# Shaping a minibinder against an archaeal flavodoxin

The target is an archaeal flavodoxin: MSEIAIVYWSGTGNTEMMAKAIKEGIESSGGVALLKSVENAGLDDIKDAKAIVLGSPAMGAEELSEEMESFVSKMEKEGIKDKVAGAFGSYGWGDGQWMRDFVDRLRNDGFGVVGDGLMINSTPDEEGLERCREYGRMILKEIK

The starting binder is: NIEEIIGAALLERAKAMQRIAFRTYVRNGKVDQKQMAELKKLIKLLEALEEELKDSEDFQKALKLMKDFYKWLEEQQ

Co-folded model of the target and the binder:
């Protein structure tokens, strides 16, 4: 049983890099994290987790990817709530509004979102990857 | 008014082209020049309405996002 489930969609690979670094941060502090792309994930992967960490790059006009949108809509329809949550992703355009909206949505859905979500412009550099590892550690700390 | 209707229709077309262009880049690893040219044409049409719609926050935000995406797409070449 994974304490933390990380589910993400990635187009150009930047959000995947972030997801892997978040997992690294969790595991380096003794946590156990499931990492799945959203195409390979179902609600059974998250229903018993203490924390869920959801990732999508900014798409279109400050939107989640269609795949992550569908996954979150399923979560809402099935009434999944009352968990610690993380939100993350990269953006190549815009000003980060998709992440602010995503965090607000998750909070309205009944999740305890850690921080204000983690966003990185373009490809994460080493400092950016360390921010991702720290985010993972913060999420693990919140469920202990 | 007519400028708002035209602007909204053009924005929807630009958003659709944006999705297509991004997904094509992800799939192929390179920018499709026809899609890029079509997006540029749509942005040019939107810019022609910019003064008429200067007080529409939604229009101005959407136009900025389309121009930012286009710049991003140029940088992938």
């Amino acid at each position: 049983m994974s304490e933390i489930a990380i589910v993400y969609w990635s187009g150009t690979g930047n959000t995947e890099m972030m997801a892997k670094a978040i997992k690294e941060g969790i595991e380096s502090s003794g946590g156990v994290a499931l990492l799945k792309s959203v195409e390979n994930a179902g609600l059974d992967d998250i229903k018993d987790a203490k924390a869920i960490v959801l990732g999508s790059p900014a798409m279109g006009a400050e939107e989640l990817s269609e795949e992550m949108e569908s996954f979150v809509s399923k979560m809402e329809k099935e009434g999944i709530k009352d968990k610690v949550a993380g939100a993350f992703g990269s953006y190549g355009w815009g000003d980060g509004q998709w992440m602010r909206d995503f965090v607000d949505r998750l909070r309205n859905d009944g999740f305890g979102v850690v921080g204000d979500g983690l966003m990185i412009n373009s490809t994460p550099d080493e400092e950016g990857l360390e921010r991702c590892r720290e985010y993972g550690r913060m999420i693990l700390k919140e469920i202990k | 008014n007519i400028e708002e209707i035209i602007g909204a229709a053009l924005l929807e077309r630009a958003k659709a082209m944006q999705r297509i262009a991004f997904r094509t880049y992800v799939r192929n690893g390179k920018v499709d020049q026809k899609q890029m040219a079509e997006l540029k044409k749509l942005i040019k049409l939107l810019e022609a309405l910019e003064e008429e719609l200067k007080d529409s926050e939604d229009f101005q935000k959407a136009l900025k996002l389309m121009k930012d995406f286009y710049k991003w797409l140029e940088e992938q070449q």

All structures and binding outcomes here are computed predictions, and none has been measured.

## Helices 1 and 3 against the target's loops

Round 1 makes the substitutions K15F + Q18L + F22I in the starting binder, our first template, and the predicted outcome is a steep decline in binding. All three sit on helix 1. In the template, F22 lies against the target's T12, M59 and W93, Q18 hydrogen-bonds to the backbone of target G60, and K15 just grazes target A61. The variant cannot be placed reliably, so we have no new contacts to read. Losing the ring at 22 or the amide at 18 could matter, but their effects cannot be separated here.

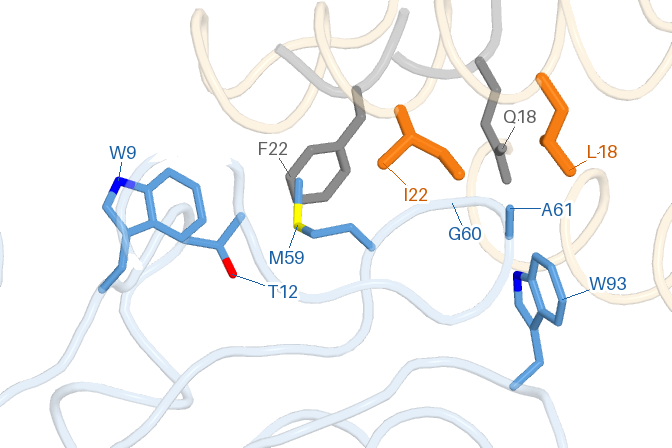
Binder F22I and Q18L near target T12, M59, G60 and W93, with old side chains gray, new ones orange and target residues blue. In every panel, a dashed line is a polar contact in that particular model; the text follows the consensus of the predictions, so the two can differ.

In round 2, predicted binding after V26E + L65D + F69Y is worse than the template's. The binder's V26, on helix 1, normally covers target G11, while on helix 3 its L65 meets target A61 and E62 and its F69 meets target W93. No dependable pose emerges. I suspect the new carboxylates are poor replacements for nonpolar packing, especially beside the target's acidic E62, though the tyrosine may contribute too.

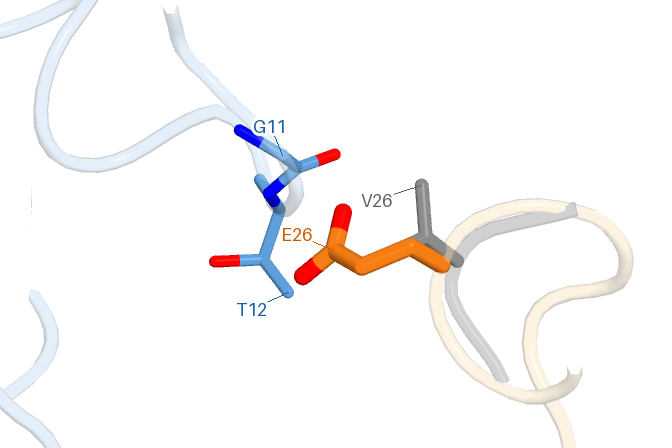
Binder V26E beside target G11 and T12, with the variant laid onto the template's pose.

Round 3 tries R23N + D68I + F69R + W72F, and honestly, the prediction looks like a long step backward. The template's R23 rests on target W9 and forms a salt bridge with target E67. Its F69 and W72 both press against target W93, which its D68 only skims. The variant's position is uncertain, but asparagine cannot supply that salt bridge, and helix 3 has less aromatic surface to offer.

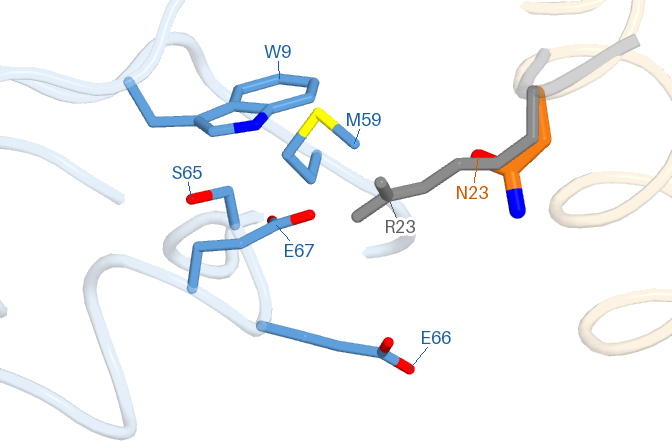
Binder R23N near target W9 and E67, with the variant superimposed on the template's pose.

## The middle of helix 1, facing target M59, G60 and W93

Round 4 is F22L alone, which weakens predicted affinity. Leucine is still hydrophobic, yet the binder no longer settles into a convincing pose. I infer that spanning the target's T12, M59 and W93 takes the reach and flat face of phenylalanine as well as its nonpolar character.

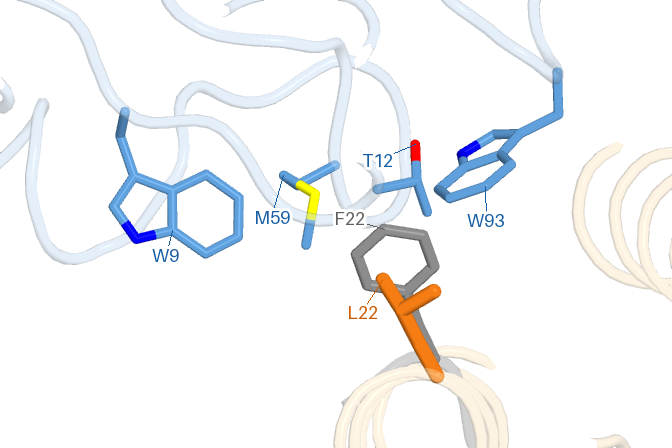
Binder F22L among target W9, T12, M59 and W93.

The round 5 set, F22M + R23V + V26T, is predicted to underperform the template. The binder's M22 keeps target W93 but lets go of T12 and M59. Its V23 makes no steady contact, giving up target W9 and E67, and its T26 merely brushes target T12 where valine covered G11.

The pose also shifts. Binder Q18 leaves target G60 for W93, binder L65 trades target E62 for G60, and binder K15 gains a salt bridge to target E63. These new contacts apparently do not repay what helix 1 loses.

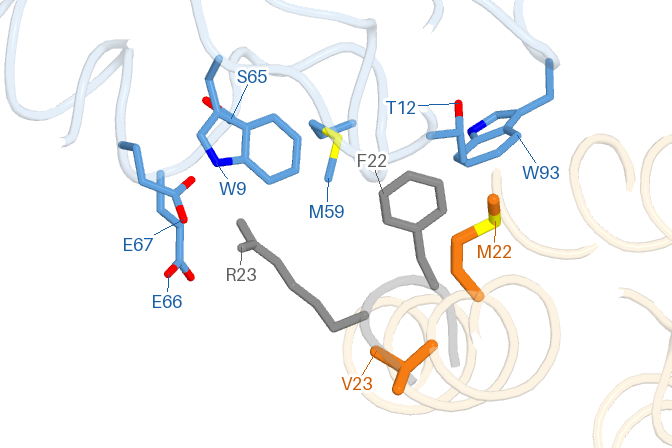
Binder F22M and R23V with target W9, T12, M59, E67 and W93.

In round 6, the computed effect of Q18R + R19K + F22H + Y25F on binding is strongly negative. With no trustworthy pose, we can only reason from the template. Arginine puts a long, charged group where binder Q18 meets target G60, and histidine puts a smaller, polar ring near target M59 and W93. The other substitutions look milder, since binder R19 hardly reaches target E66 and F25 retains a ring for target T12, but none is isolated.

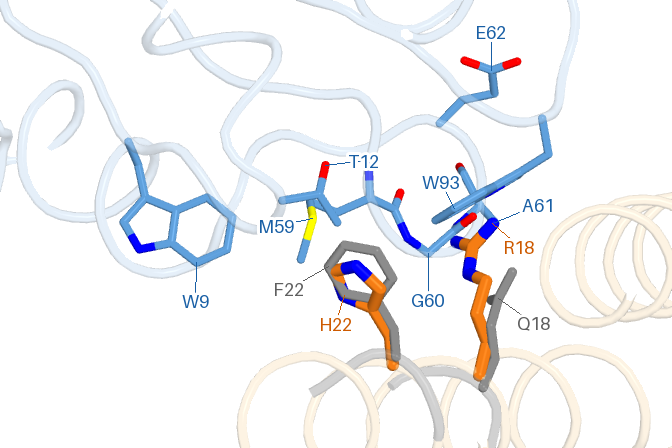
Binder F22H and Q18R near target M59, G60 and W93, with the variant laid onto the template's pose.

Round 7 makes the single substitution F22A, and the outcome is a sharp drop in predicted binding. A methyl group can hardly fill the space between target T12, M59 and W93, and no clear binding mode remains. Alanine costs more than leucine did, consistent with a site that needs to be well filled.

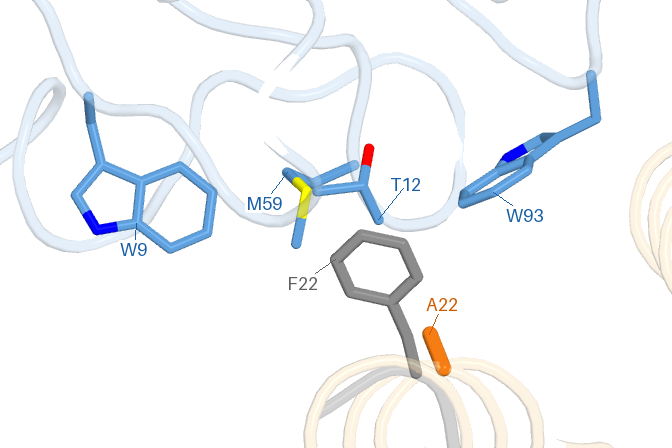
Binder F22A facing target W9, T12, M59 and W93.

In round 8, modelled binding after Q18R alone is far worse than the template's, and the binder's placement is again unresolved. Glutamine lies right against the target backbone at G60, where arginine's bulk and charge may be hard to accommodate. This substitution could account for round 6 by itself, although that does not clear its companions there.

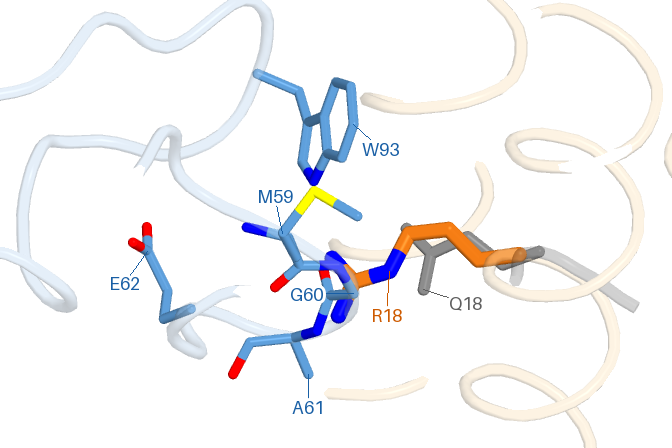
Binder Q18R near target G60, A61 and E62, with the variant overlaid on the template's pose.

Round 9 brings F22D + V26I + L65M + D68L, and frankly this looks like a major setback for predicted binding. There is no reliable complex to inspect. The substitutions at binder 26 and 65 keep nonpolar groups for target G11 and A61, and binder D68 had little contact to lose. Given the single substitutions at 22, my main suspect is aspartate, a short, charged side chain where the target offers M59 and W93.

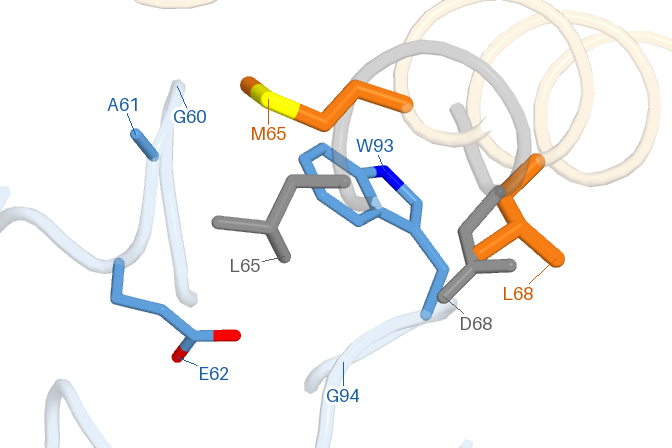
Binder L65M and D68L near target A61, E62, W93 and G94.

Round 10 is Q18M, which improves predicted affinity and becomes the new template. Methionine gives up the hydrogen bond to target G60 but still lies against that residue. Elsewhere, binder R19 gains a salt bridge to target E63, and binder L65 reaches target W93.

So the hydrogen bond is dispensable. A slim, flexible, uncharged chain may fit against glycine without the cost of stripping water from an amide. That would agree with arginine's result, while branched leucine, tried only in company, is harder to judge.

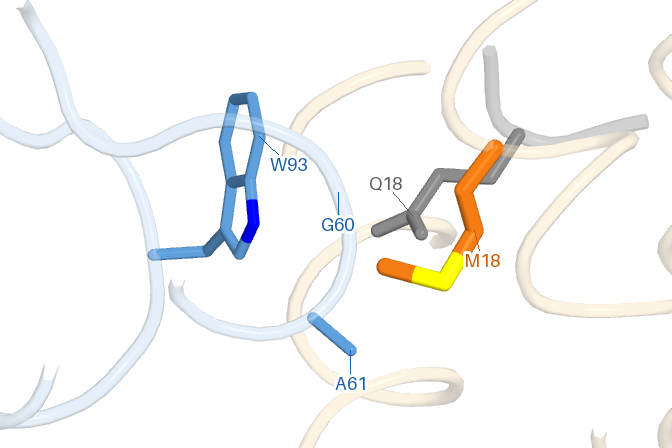
Binder Q18M beside target G60, A61 and W93.

The round 11 set, F22Y + Y25Q + D68P, falls far short of this template in predicted binding, and leaves no credible pose. Tyrosine adds a hydroxyl to the ring that nestles among target T12, M59 and W93. Glutamine removes the binder's Y25 ring from target T12, and proline may distort helix 3 even though D68 scarcely meets the target. Any of these could be responsible.

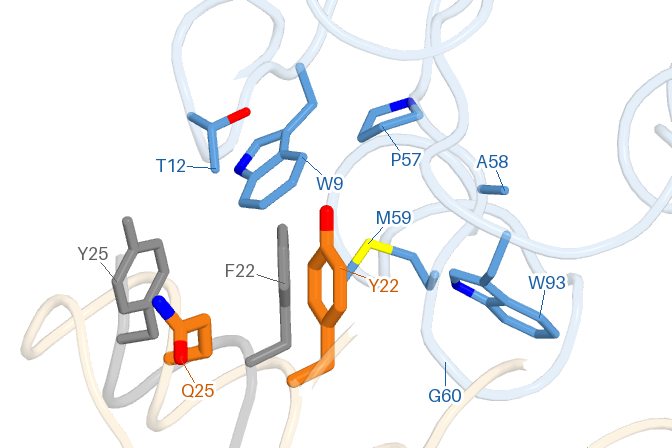
Binder F22Y and Y25Q with target T12, M59, G60 and W93.

## The target's W9 and acidic helix, and the surrounding rim

In round 12, the predicted effect of R23Y on binding is about neutral, so the template stays. Arginine's salt bridge to target E67 gives way to a hydrogen bond. The tyrosine keeps target W9, adds packing against M59 and E66, and hydrogen-bonds to the E66 backbone. Meanwhile, the binder's F22 and Y25 both come away from target T12, which may cancel the local gain.

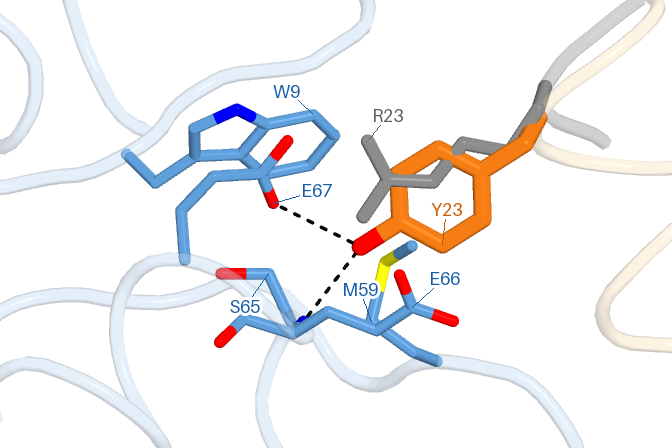
Binder R23Y against target W9, M59, E66 and E67.

Round 13 makes the substitutions R23Y + K44E + K61R + D68E, and the outcome is better predicted binding, so all four enter the template. Binder Y23 repeats its round 12 contacts and also leans on target E67. Binder E68, a methylene longer than the aspartate that only skimmed target W93, hydrogen-bonds to the backbone of target G94. The binder's R19 gains packing and a salt bridge with target E66, and its Y25 keeps target T12, though F22 still loses it.

Binder position 61 only swaps a glancing contact with target Q97 for one with D95, and position 44, on helix 2, has no steady partner before or after. Since R23Y alone was neutral, something among the other three seems necessary. E68 is a plausible candidate, but it is never tested alone.

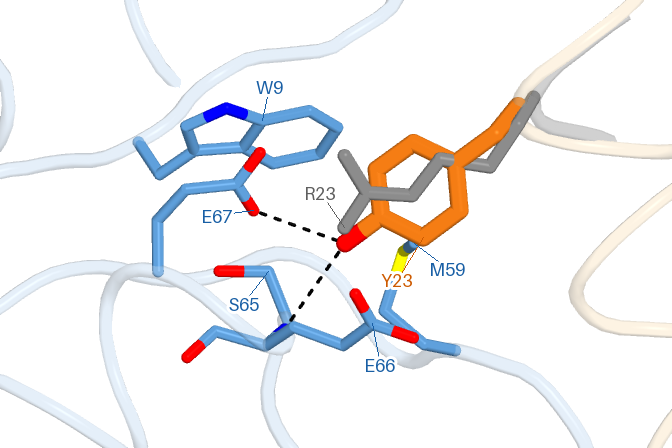
Binder R23Y with target W9, M59, S65, E66 and E67.

In round 14, binding after Y23E + L65H + F69R is predicted to be worse than the template's. The binder adopts a different pose. Its E23 keeps target M59 and hydrogen-bonds to the G60 backbone, but abandons W9, E66 and E67, perhaps repelled by the acidic pair. Binder H65 contacts target W93 in place of A61 and E62. Binder R69 stays on target W93 and adds hydrogen bonds to S122 and the G92 backbone. The added polar contacts do not seem to make up for the lost packing.

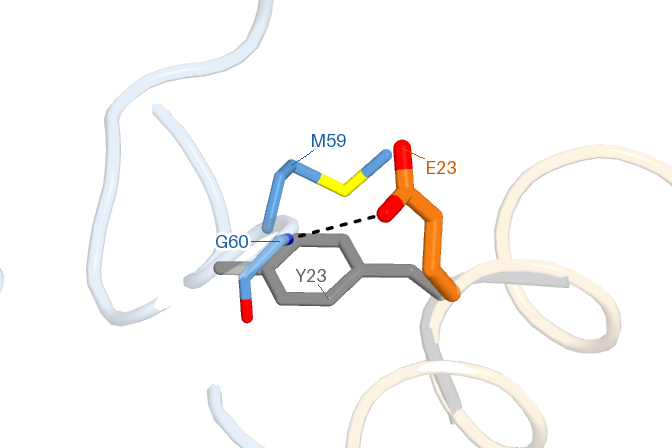
Binder Y23E near target M59 and G60, with the old binder laid onto the new pose.

Round 15 tries I20E + Y23R + V26P + D55N, and honestly, the mutant looks much poorer in the prediction. It has no well-defined pose. Binder I20 and the loop residue D55 had no steady target contact, and arginine at 23 served earlier templates, although it forfeits tyrosine's hold on target M59 and E66. I therefore suspect proline, which lacks a backbone NH and could deform helix 1 where V26 meets target G11. The new charge at 20 may also hurt.

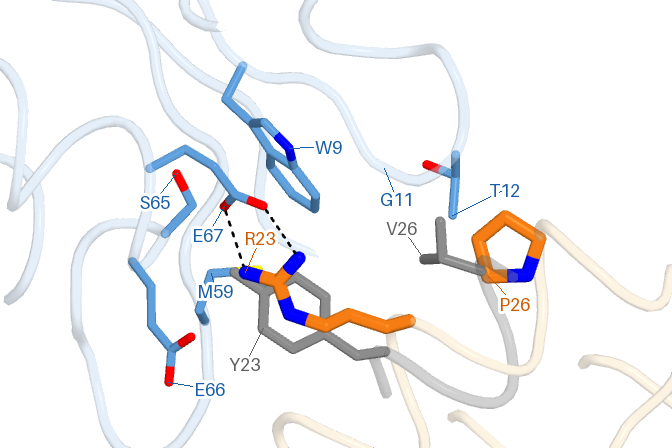
Binder Y23R and V26P near target W9, G11, T12, E66 and E67.

Round 16 is R19K + A62I + M66A, which improves predicted affinity and is carried forward. Binder K19 retains the packing and salt bridge with target E66 but drops arginine's bridge to E63. Binder I62 makes faint contact with target A61 where alanine had no steady partner, and binder position 66 has none either way.

Elsewhere, binder F22 regains target T12, and binder R61 hydrogen-bonds to the backbone of target A61. The substituted residues' own contacts do not explain the gain. The helices may settle a little differently, but no single substitution can take the credit.

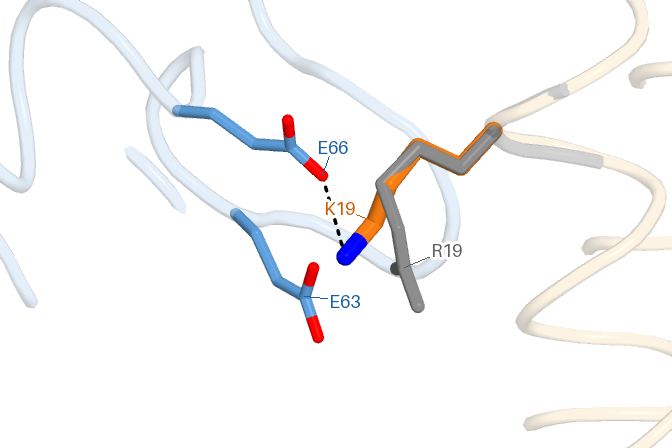
Binder R19K beside target E63 and E66.

## The whole interface

The best design is the one from round 16, predicted to bind far better than the start. It carries Q18M + R19K + R23Y + K44E + K61R + A62I + M66A + D68E, and its interface is modelled with confidence.

Its sequence is: NIEEIIGAALLERAKAMMKIAFYTYVRNGKVDQKQMAELKKLIELLEALEEELKDSEDFQRILKLAKEFYKWLEEQQ

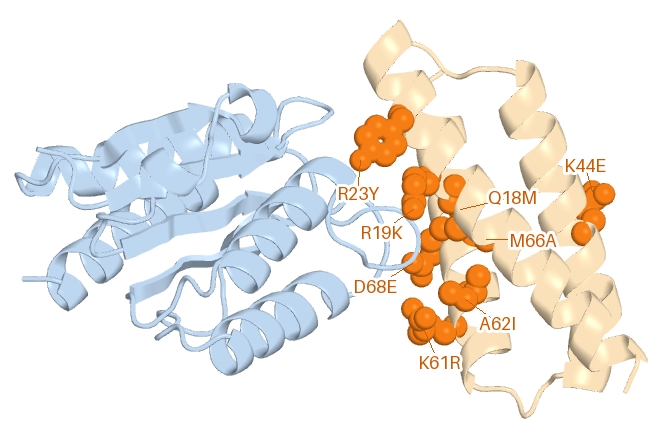
The final complex, with the target pale blue, the binder pale orange and side chains that differ from the start as orange spheres.

The predictions favor a nonpolar, largely aromatic center. The clearest preference is phenylalanine at binder position 22, seated among target W9, T12, M59 and W93. Every variant replacing it fares worse, including leucine and alanine alone. At binder 18, against target G60, they favor flexible, uncharged methionine over glutamine, and strongly disfavor arginine. Binder 23 accepts tyrosine or arginine, each able to lie on target W9 while offering a polar group to E67.

Around that center, the best design keeps Y25 on target T12, V26 on target G11, L65 on target A61 and E62, and F69 and W72 on target W93. Its rim is polar, with K19 paired to target E66, and R61 and E68 reaching the target backbone at A61 and G94. The evidence for these positions is softer, because they change only in groups.

The predictions argue against shrinking the ring at binder 22 or placing a bulky charge at 18. More tentatively, they argue against charges in place of the nonpolar contacts, acidic side chains facing the target's glutamates, and proline in either contacting helix.